Scientist: The nanobody covers a patch on a RidA family protein from Pseudomonadota, where nonpolar strand residues meet loops and a short acidic stretch.

The target sequence is MIHRPAGYSHVVEVPAGLRTVYVAGQLGLDVHGKLVGESGDFKAQAHQAFENIKIALASAGADFDDVIKMNMYLTDISHQLPELREVRDAYVNIHNAPASTTVEVSRLALPGALFEIEVVAVLPAQ

The starting nanobody is QVQLVESGGGLVQAGGSLRLSCAASGSVSAIKITGWYRQAPGKERELVAAIFSSGGRTYYADSVKGRFTISRDNAKNTVYLQMNSLKPEDTAVYYCAALVAAELKNYWGQGTQVTVSS

Predicted complex (target, then binder):
Amino acid sequence: MIHRPAGYSHVVEVPAGLRTVYVAGQLGLDVHGKLVGESGDFKAQAHQAFENIKIALASAGADFDDVIKMNMYLTDISHQLPELREVRDAYVNIHNAPASTTVEVSRLALPGALFEIEVVAVLPAQ
Amino acid sequence: QVQLVESGGGLVQAGGSLRLSCAASGSVSAIKITGWYRQAPGKERELVAAIFSSGGRTYYADSVKGRFTISRDNAKNTVYLQMNSLKPEDTAVYYCAALVAAELKNYWGQGTQVTVSS
């Protein structure tokens, strides 16, 4: 038995006949695979990671309005969260926001990476 | 929290038309997808049509393409299913459902009966 959720659901069913798109975690990497910005520049990395998500979504015919879930990973949440909110709000309609998980991790896969985001989107079938 | 109320069901002869309405109240701006489902006796519930908040994109099951049209009136917070060229196999209870992604929750209406006589 699971506790009764407040303001959310433990289970959401996506009906058959819709297409689900999973976008792999994106770091603040440029086209050459280099972290953007100077060392420690969270805002630059976050902005580039969101741009990379946007590009990945577009390759599947989606945009941020189609996203139903975001998972975001920070290396220093108490200092980085205000900047994250500023960047996120440039991409996500806060009045119809996806479900979101934001957590601190001890490190990301690439040295110097400060932010990672992965998303799930739902689209009509092709 | 969202509440959905369906209306517009009834008895109609084959070849006829009906328009179903799904009126939403509560946190309606948070709805990502509104869909119409149907369930005939002894069958599984199936998605018939859906309308996405993003770009007005729509989905239709193959069995209803060209006959059914889903639309939205944002001023009334109401989603419609226009059902034309109805067939006896369209007979079912029709349910409205809404996905509110911020809550990871589906909301369901009570259902409205559609009966198509031959």

Numbering runs sequentially along each chain, without an antibody scheme. What kind of evidence do we have?

Colleague: The structures and all effects on binding are computed, with nothing measured in an assay.

Scientist: The first round is Leu99Phe, in the binder's CDR3. The leucine rests against target Val12.

Colleague: It is predicted to weaken binding, so the starting design remains the running best. The model cannot place the variant reliably, leaving no contacts to explain why.

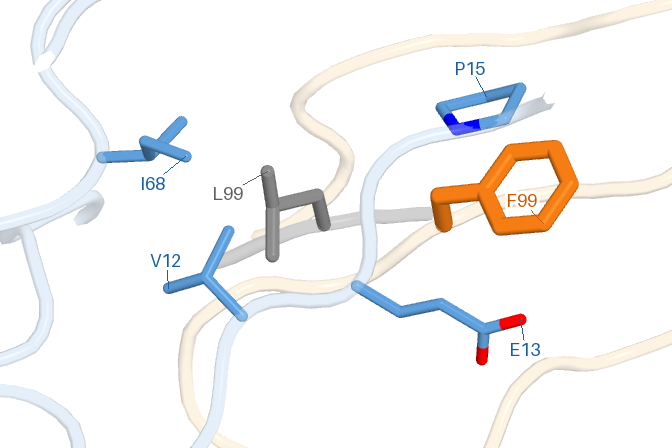
Leu99Phe near target Val12, Pro15 and Ile68, with the old side chain gray, the new one orange and target residues blue. Dashes in these pictures mark polar contacts in a single prediction; the discussion ignores those that don't recur across predictions.

Scientist: What about Ile31Val in CDR1, where the backbone hydrogen-bonds to target Asn96?

Colleague: That is superior by the score and becomes the running best. The smaller valine keeps the same bond, so the contacts don't account for the gain.

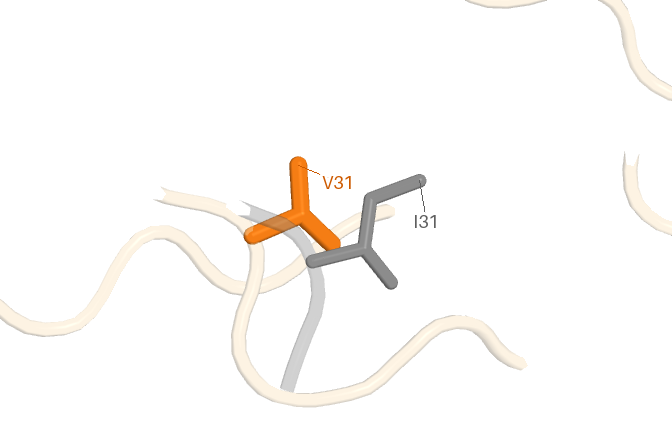
Ile31Val, with no target residue close enough to draw.

Scientist: Now Arg57Lys in CDR2, together with Leu99Phe. The arginine forms a salt bridge with target Asp66, bonds to Gly61's backbone and touches Pro124, while the leucine meets Val12.

Colleague: The pair is predicted to strengthen binding and is carried forward. Lys57 keeps the salt bridge, gives up Gly61 and lies along Leu123 and Pro124. Phe99 spans Val12 and Ile68, though binder Ile33 loses target Val122. Broader nonpolar contact may help, but phenylalanine alone was inferior earlier, so its value may depend on the other edits.

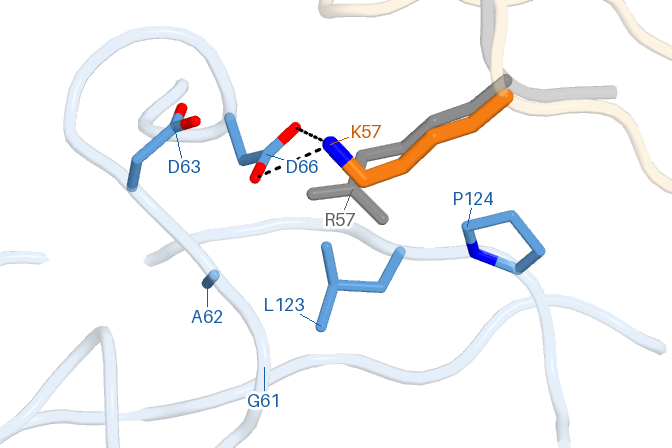
Arg57Lys with target Gly61, Asp66, Leu123 and Pro124.

Scientist: How does Ser29Asp fare? This CDR1 serine bonds to target Asn96 through its backbone.

Colleague: The score is about level, and the running best stands. Aspartate makes the same bond, plausibly because a backbone contact asks little of the side chain.

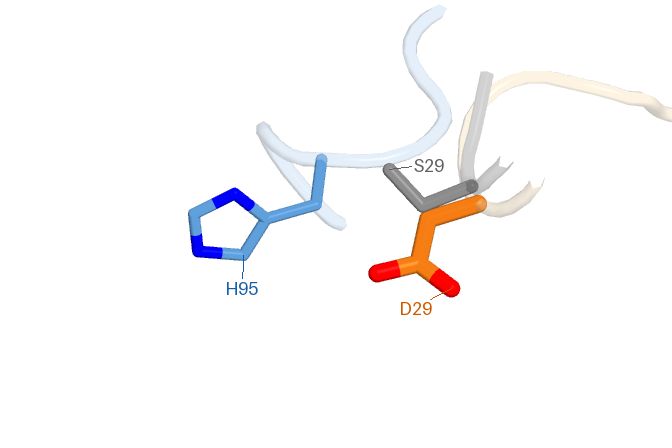
Ser29Asp beside target His95.

Scientist: Gly55Lys changes a CDR2 residue with no steady target contact.

Colleague: By the model, this variant is more likely to bind, and it takes over as the running best. Lys55 forms a salt bridge with target Asp63. A long, positive side chain probably suits the acidic stretch of Asp63, Asp65 and Asp66.

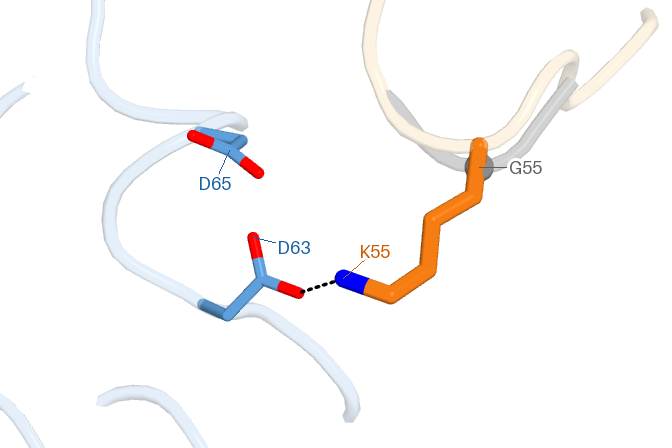
Gly55Lys with target Asp63 and Asp65.

Scientist: And Lys32Tyr in CDR1? The lysine hydrogen-bonds to the backbone of target Asp65, Val67 and Asn96, and also leans on Asn96.

Colleague: It is predicted to be very harmful and is dropped. No dependable pose emerges. Lysine's charged tip can donate hydrogen bonds to several backbone oxygens at once, which tyrosine presumably cannot match.

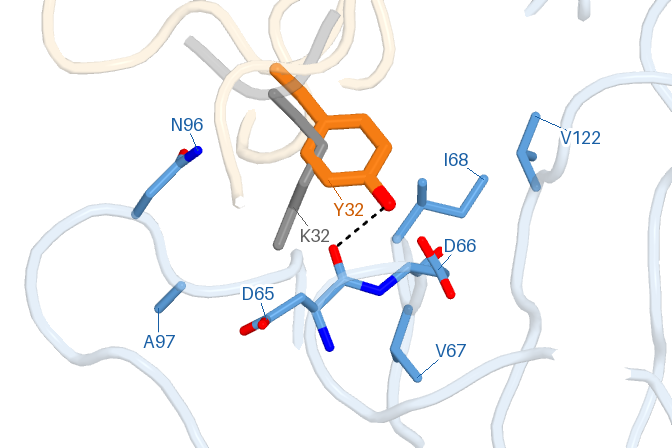
Lys32Tyr with target Asp65, Val67 and Asn96.

Scientist: This round combines Ser29Asp with Thr58Trp. The serine has its backbone bond to target Asn96, and the CDR2 threonine only grazes Pro124.

Colleague: Together they are predicted to be helpful, and both join the running best. Asp29 keeps the bond, Trp58 still only grazes Pro124, and binder Lys32 loses its bond to Val67. Aspartate's earlier neutral result hints at the tryptophan, but that edit is never tested alone and the contacts show no reason.

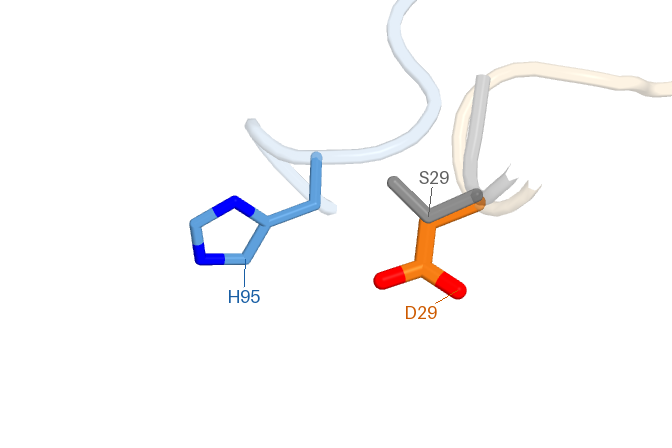
Ser29Asp next to target His95.

Scientist: What happens with Lys32Ile and Phe99Thr? The lysine bonds to the backbone of target Asp65 and Asn96, and the phenylalanine covers Val12 and Ile68.

Colleague: That variant is far less likely to bind, by the model, and neither edit stays. Its placement is uncertain. Isoleucine has no side-chain hydrogen-bond donor and threonine offers less nonpolar surface, so either could be responsible.

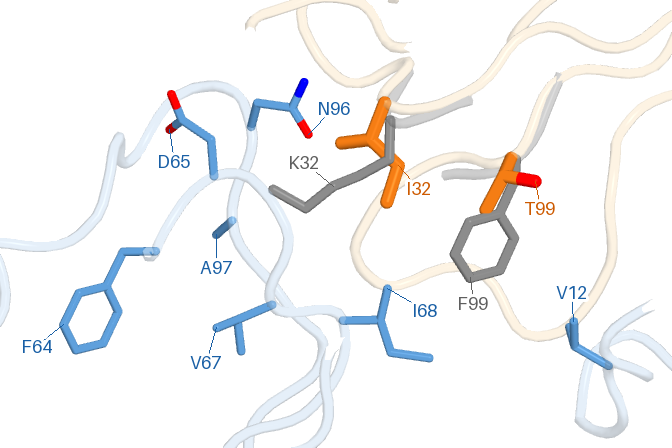
Lys32Ile and Phe99Thr laid onto the earlier design's pose, near target Val12, Asp65, Ile68 and Asn96.

Scientist: Take Tyr59Ala in CDR2, where the ring lies against target Gly17 and Leu18.

Colleague: It is inferior by the score, so tyrosine stays. Alanine touches Pro124 instead, while binder Ile33 picks up target Val122 and binder Leu104 picks up Val12. Those additions apparently don't replace a broad ring covering the loop and the start of the strand.

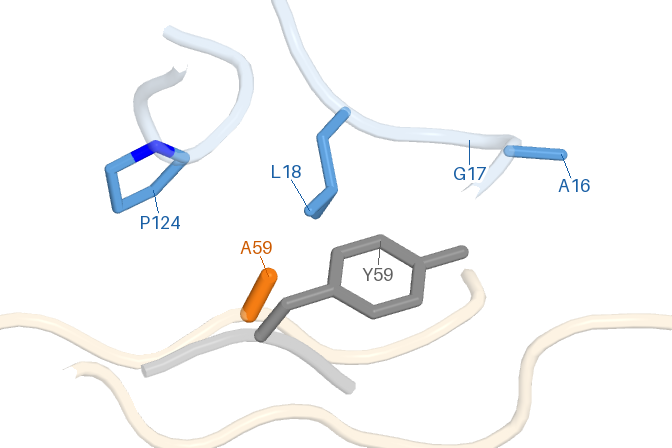
Tyr59Ala with target Gly17, Leu18 and Pro124.

Scientist: Then Ala101Val in CDR3. The alanine sits against target Ile68 and pairs backbone to backbone with target Ala99.

Colleague: The model predicts much weaker binding, and the edit is discarded. Valine touches Ile68, Pro98 and Ala99, but the backbone pairing disappears, as does binder Ala102's bond to target Ala97. Binder Lys32 and Asn106 gain bonds to Val67 and Glu13, yet the branched side chain seems to pry the two backbones apart.

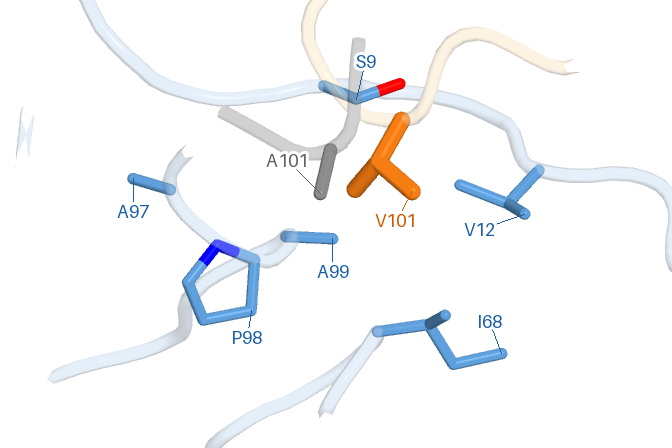
Ala101Val with target Ile68, Ala97, Pro98 and Ala99.

Scientist: What of Phe99Tyr with Leu104Met, both in CDR3? The phenylalanine contacts target Val12 and Ile68, and the leucine contacts target Ala99.

Colleague: The combination is predicted to be harmful and isn't kept. Both retain their partners, and binder Lys32 regains Val67. A hydroxyl in nonpolar surroundings or a more flexible methionine might carry a cost, but the contacts don't settle it.

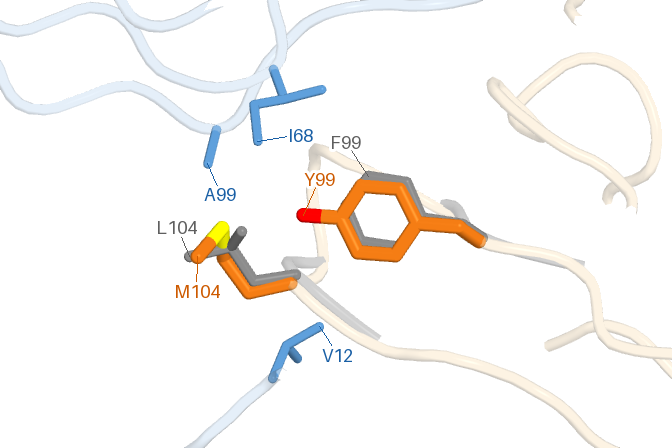
Phe99Tyr and Leu104Met with target Val12, Ile68 and Ala99.

Scientist: Ala102Ile alters the CDR3 residue whose backbone bonds to that of target Ala97.

Colleague: By the score it is inferior, and alanine remains. Isoleucine preserves the bond and adds side-chain contact with Ala97, while binder Lys32 again reaches Val67. Nothing there explains the decline.

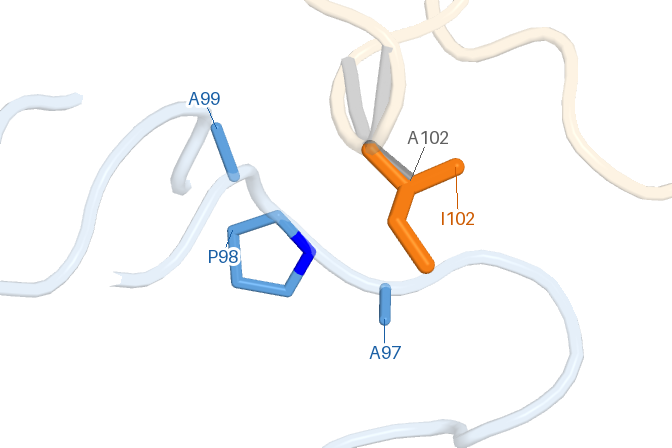
Ala102Ile with target Ala97, Pro98 and Ala99.

Scientist: How about Ala30Val with Lys57Arg? The CDR1 alanine brushes target His95 and Asn96. The lysine salt-bridges Asp66 and lies along Leu123 and Pro124.

Colleague: These are predicted to weaken binding, so the running best holds. Arginine keeps those contacts and recovers Gly61, and valine still only brushes the target. Binder Ser54 gains a bond to Asp65's backbone and binder Leu104 meets Lys69, but binder Asp29 loses Asn96. Valine may disturb CDR1, though the edits can't be separated.

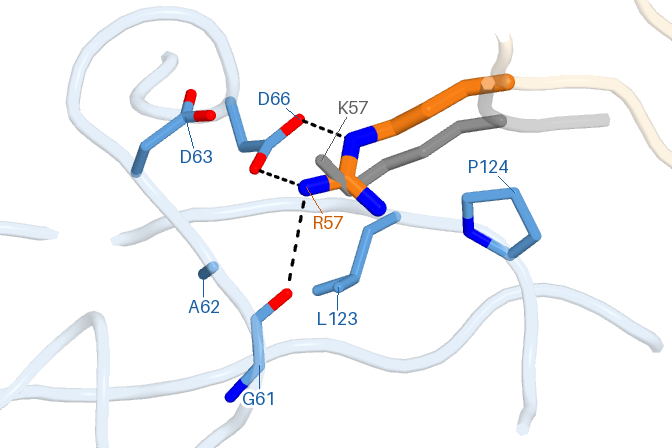
Lys57Arg with target Gly61, Asp66, Leu123 and Pro124.

Scientist: Now Ala30Thr with Ser54Glu. The alanine skims target His95 and Asn96, and the CDR2 serine hydrogen-bonds to Asp66.

Colleague: This pair is far inferior by the score and is set aside. There is no trustworthy pose. Glutamate could be repelled by the target's aspartates, and threonine could crowd CDR1.

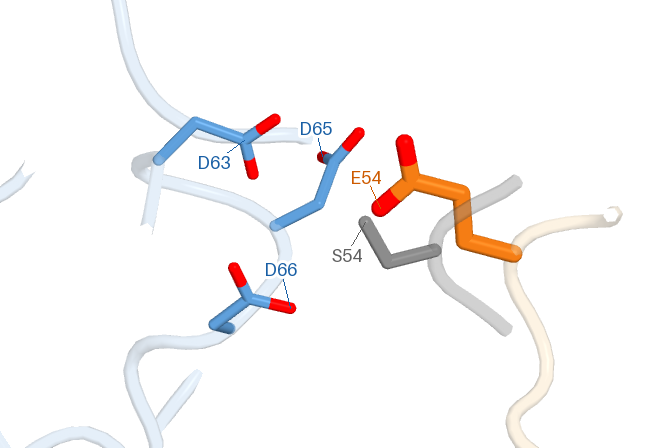
Ser54Glu with target Asp63, Asp65 and Asp66.

Scientist: And Phe99Leu with Glu103Ser? The phenylalanine bridges target Val12 and Ile68, while the CDR3 glutamate has no lasting contact.

Colleague: Binding becomes much less likely, by the model, so both are dropped. Leucine meets Val12 and Glu13 but misses Ile68. Ser103 pairs with the backbone of target Val11, and binder Lys32 regains Val67. However, binder Asp29 and Ala102 lose their bonds to Asn96 and Ala97, suggesting a shift away from that target loop, which either edit might cause.

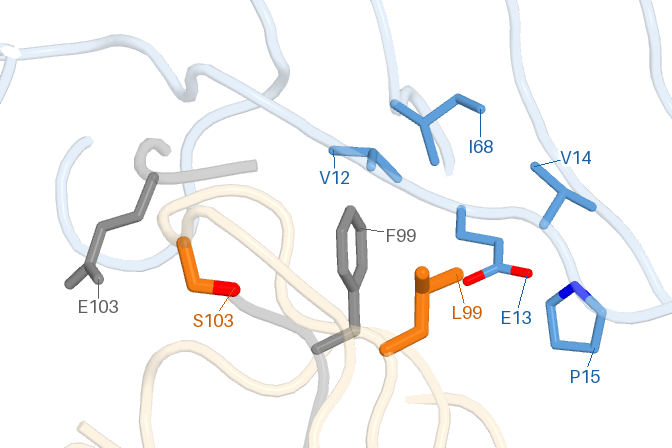
Phe99Leu and Glu103Ser with target Val12, Glu13 and Ile68.

Scientist: What does Ala30Leu do by itself, given the alanine's faint contact with target His95 and Asn96?

Colleague: It is predicted to weaken binding sharply and is not adopted. Leucine hardly touches them either. Binder Leu104 gains target Lys69, but binder Asp29 and Ala102 again lose their backbone bonds. Extra bulk may unsettle the fit to this loop, consistent with the valine and threonine variants.

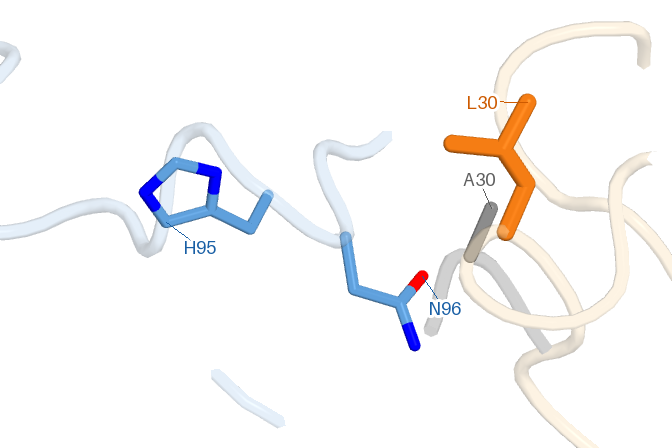
Ala30Leu beside target His95 and Asn96.

Scientist: Consider Ile33Thr with Ser54Asn. The CDR1 isoleucine is only just in touch with target Val122, and the serine bonds to Asp66.

Colleague: They are predicted to be very harmful, leaving the running best unchanged. The model finds no convincing placement. Threonine may weaken nonpolar packing that supports the loop, or asparagine may fit poorly where serine sat.

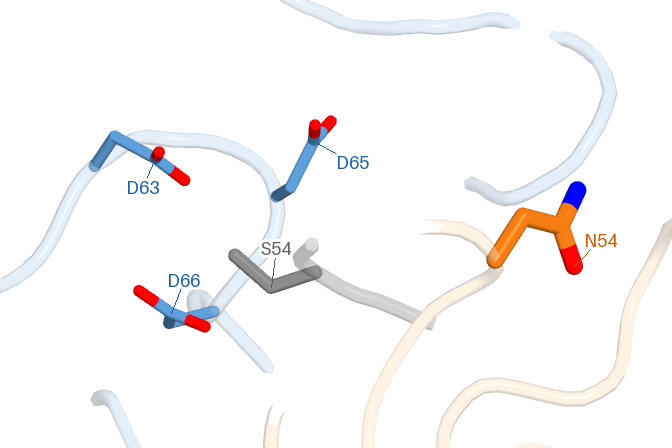
Ser54Asn laid onto the earlier design's pose, near target Asp63, Asp65 and Asp66.

Scientist: Which design is best overall?

Colleague: The one carrying Ser29Asp, Ile31Val, Gly55Lys, Arg57Lys, Thr58Trp and Leu99Phe. It is far superior to the start by the score, and its predicted interface is moderately confident.

Its sequence is QVQLVESGGGLVQAGGSLRLSCAASGSVDAVKITGWYRQAPGKERELVAAIFSSKGKWYYADSVKGRFTISRDNAKNTVYLQMNSLKPEDTAVYYCAAFVAAELKNYWGQGTQVTVSS

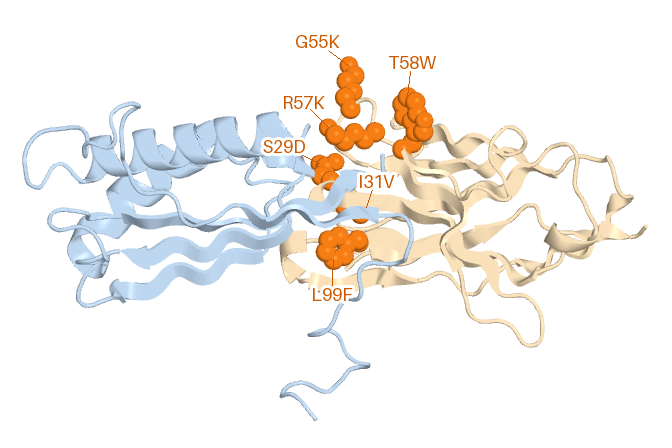
The whole final complex, with the target pale blue, the binder pale orange and side chains that differ from the start as orange spheres.

Scientist: So what does this target want from a binder?

Colleague: The predictions favor backbone bonds to the target's Asn96 to Ala99 segment, made by binder positions 29, 31, 101 and 102, with small alanines at 30, 101 and 102. They favor binder Lys32 for bonding to the target backbone, and Ser54 and Lys57 facing target Asp66. Lysine at 55 is also favored, although its Asp63 salt bridge isn't among the final design's contacts.

The nonpolar surface appears to suit rings. Binder Phe52 covers target Leu18 and Val122 through Pro124, Tyr59 covers Gly17 and Leu18, and Phe99, in this background, spans Val12 and Ile68. Framework Tyr37 and Leu47 meet target Pro15, and binder Leu104 rests on target Ala99.

The predictions argue against replacing Lys32, trimming Tyr59 or enlarging those alanines, even when that adds contacts. More tentatively, since they come only in paired edits, avoid glutamate or asparagine at 54 and polar replacements at 33 and 99.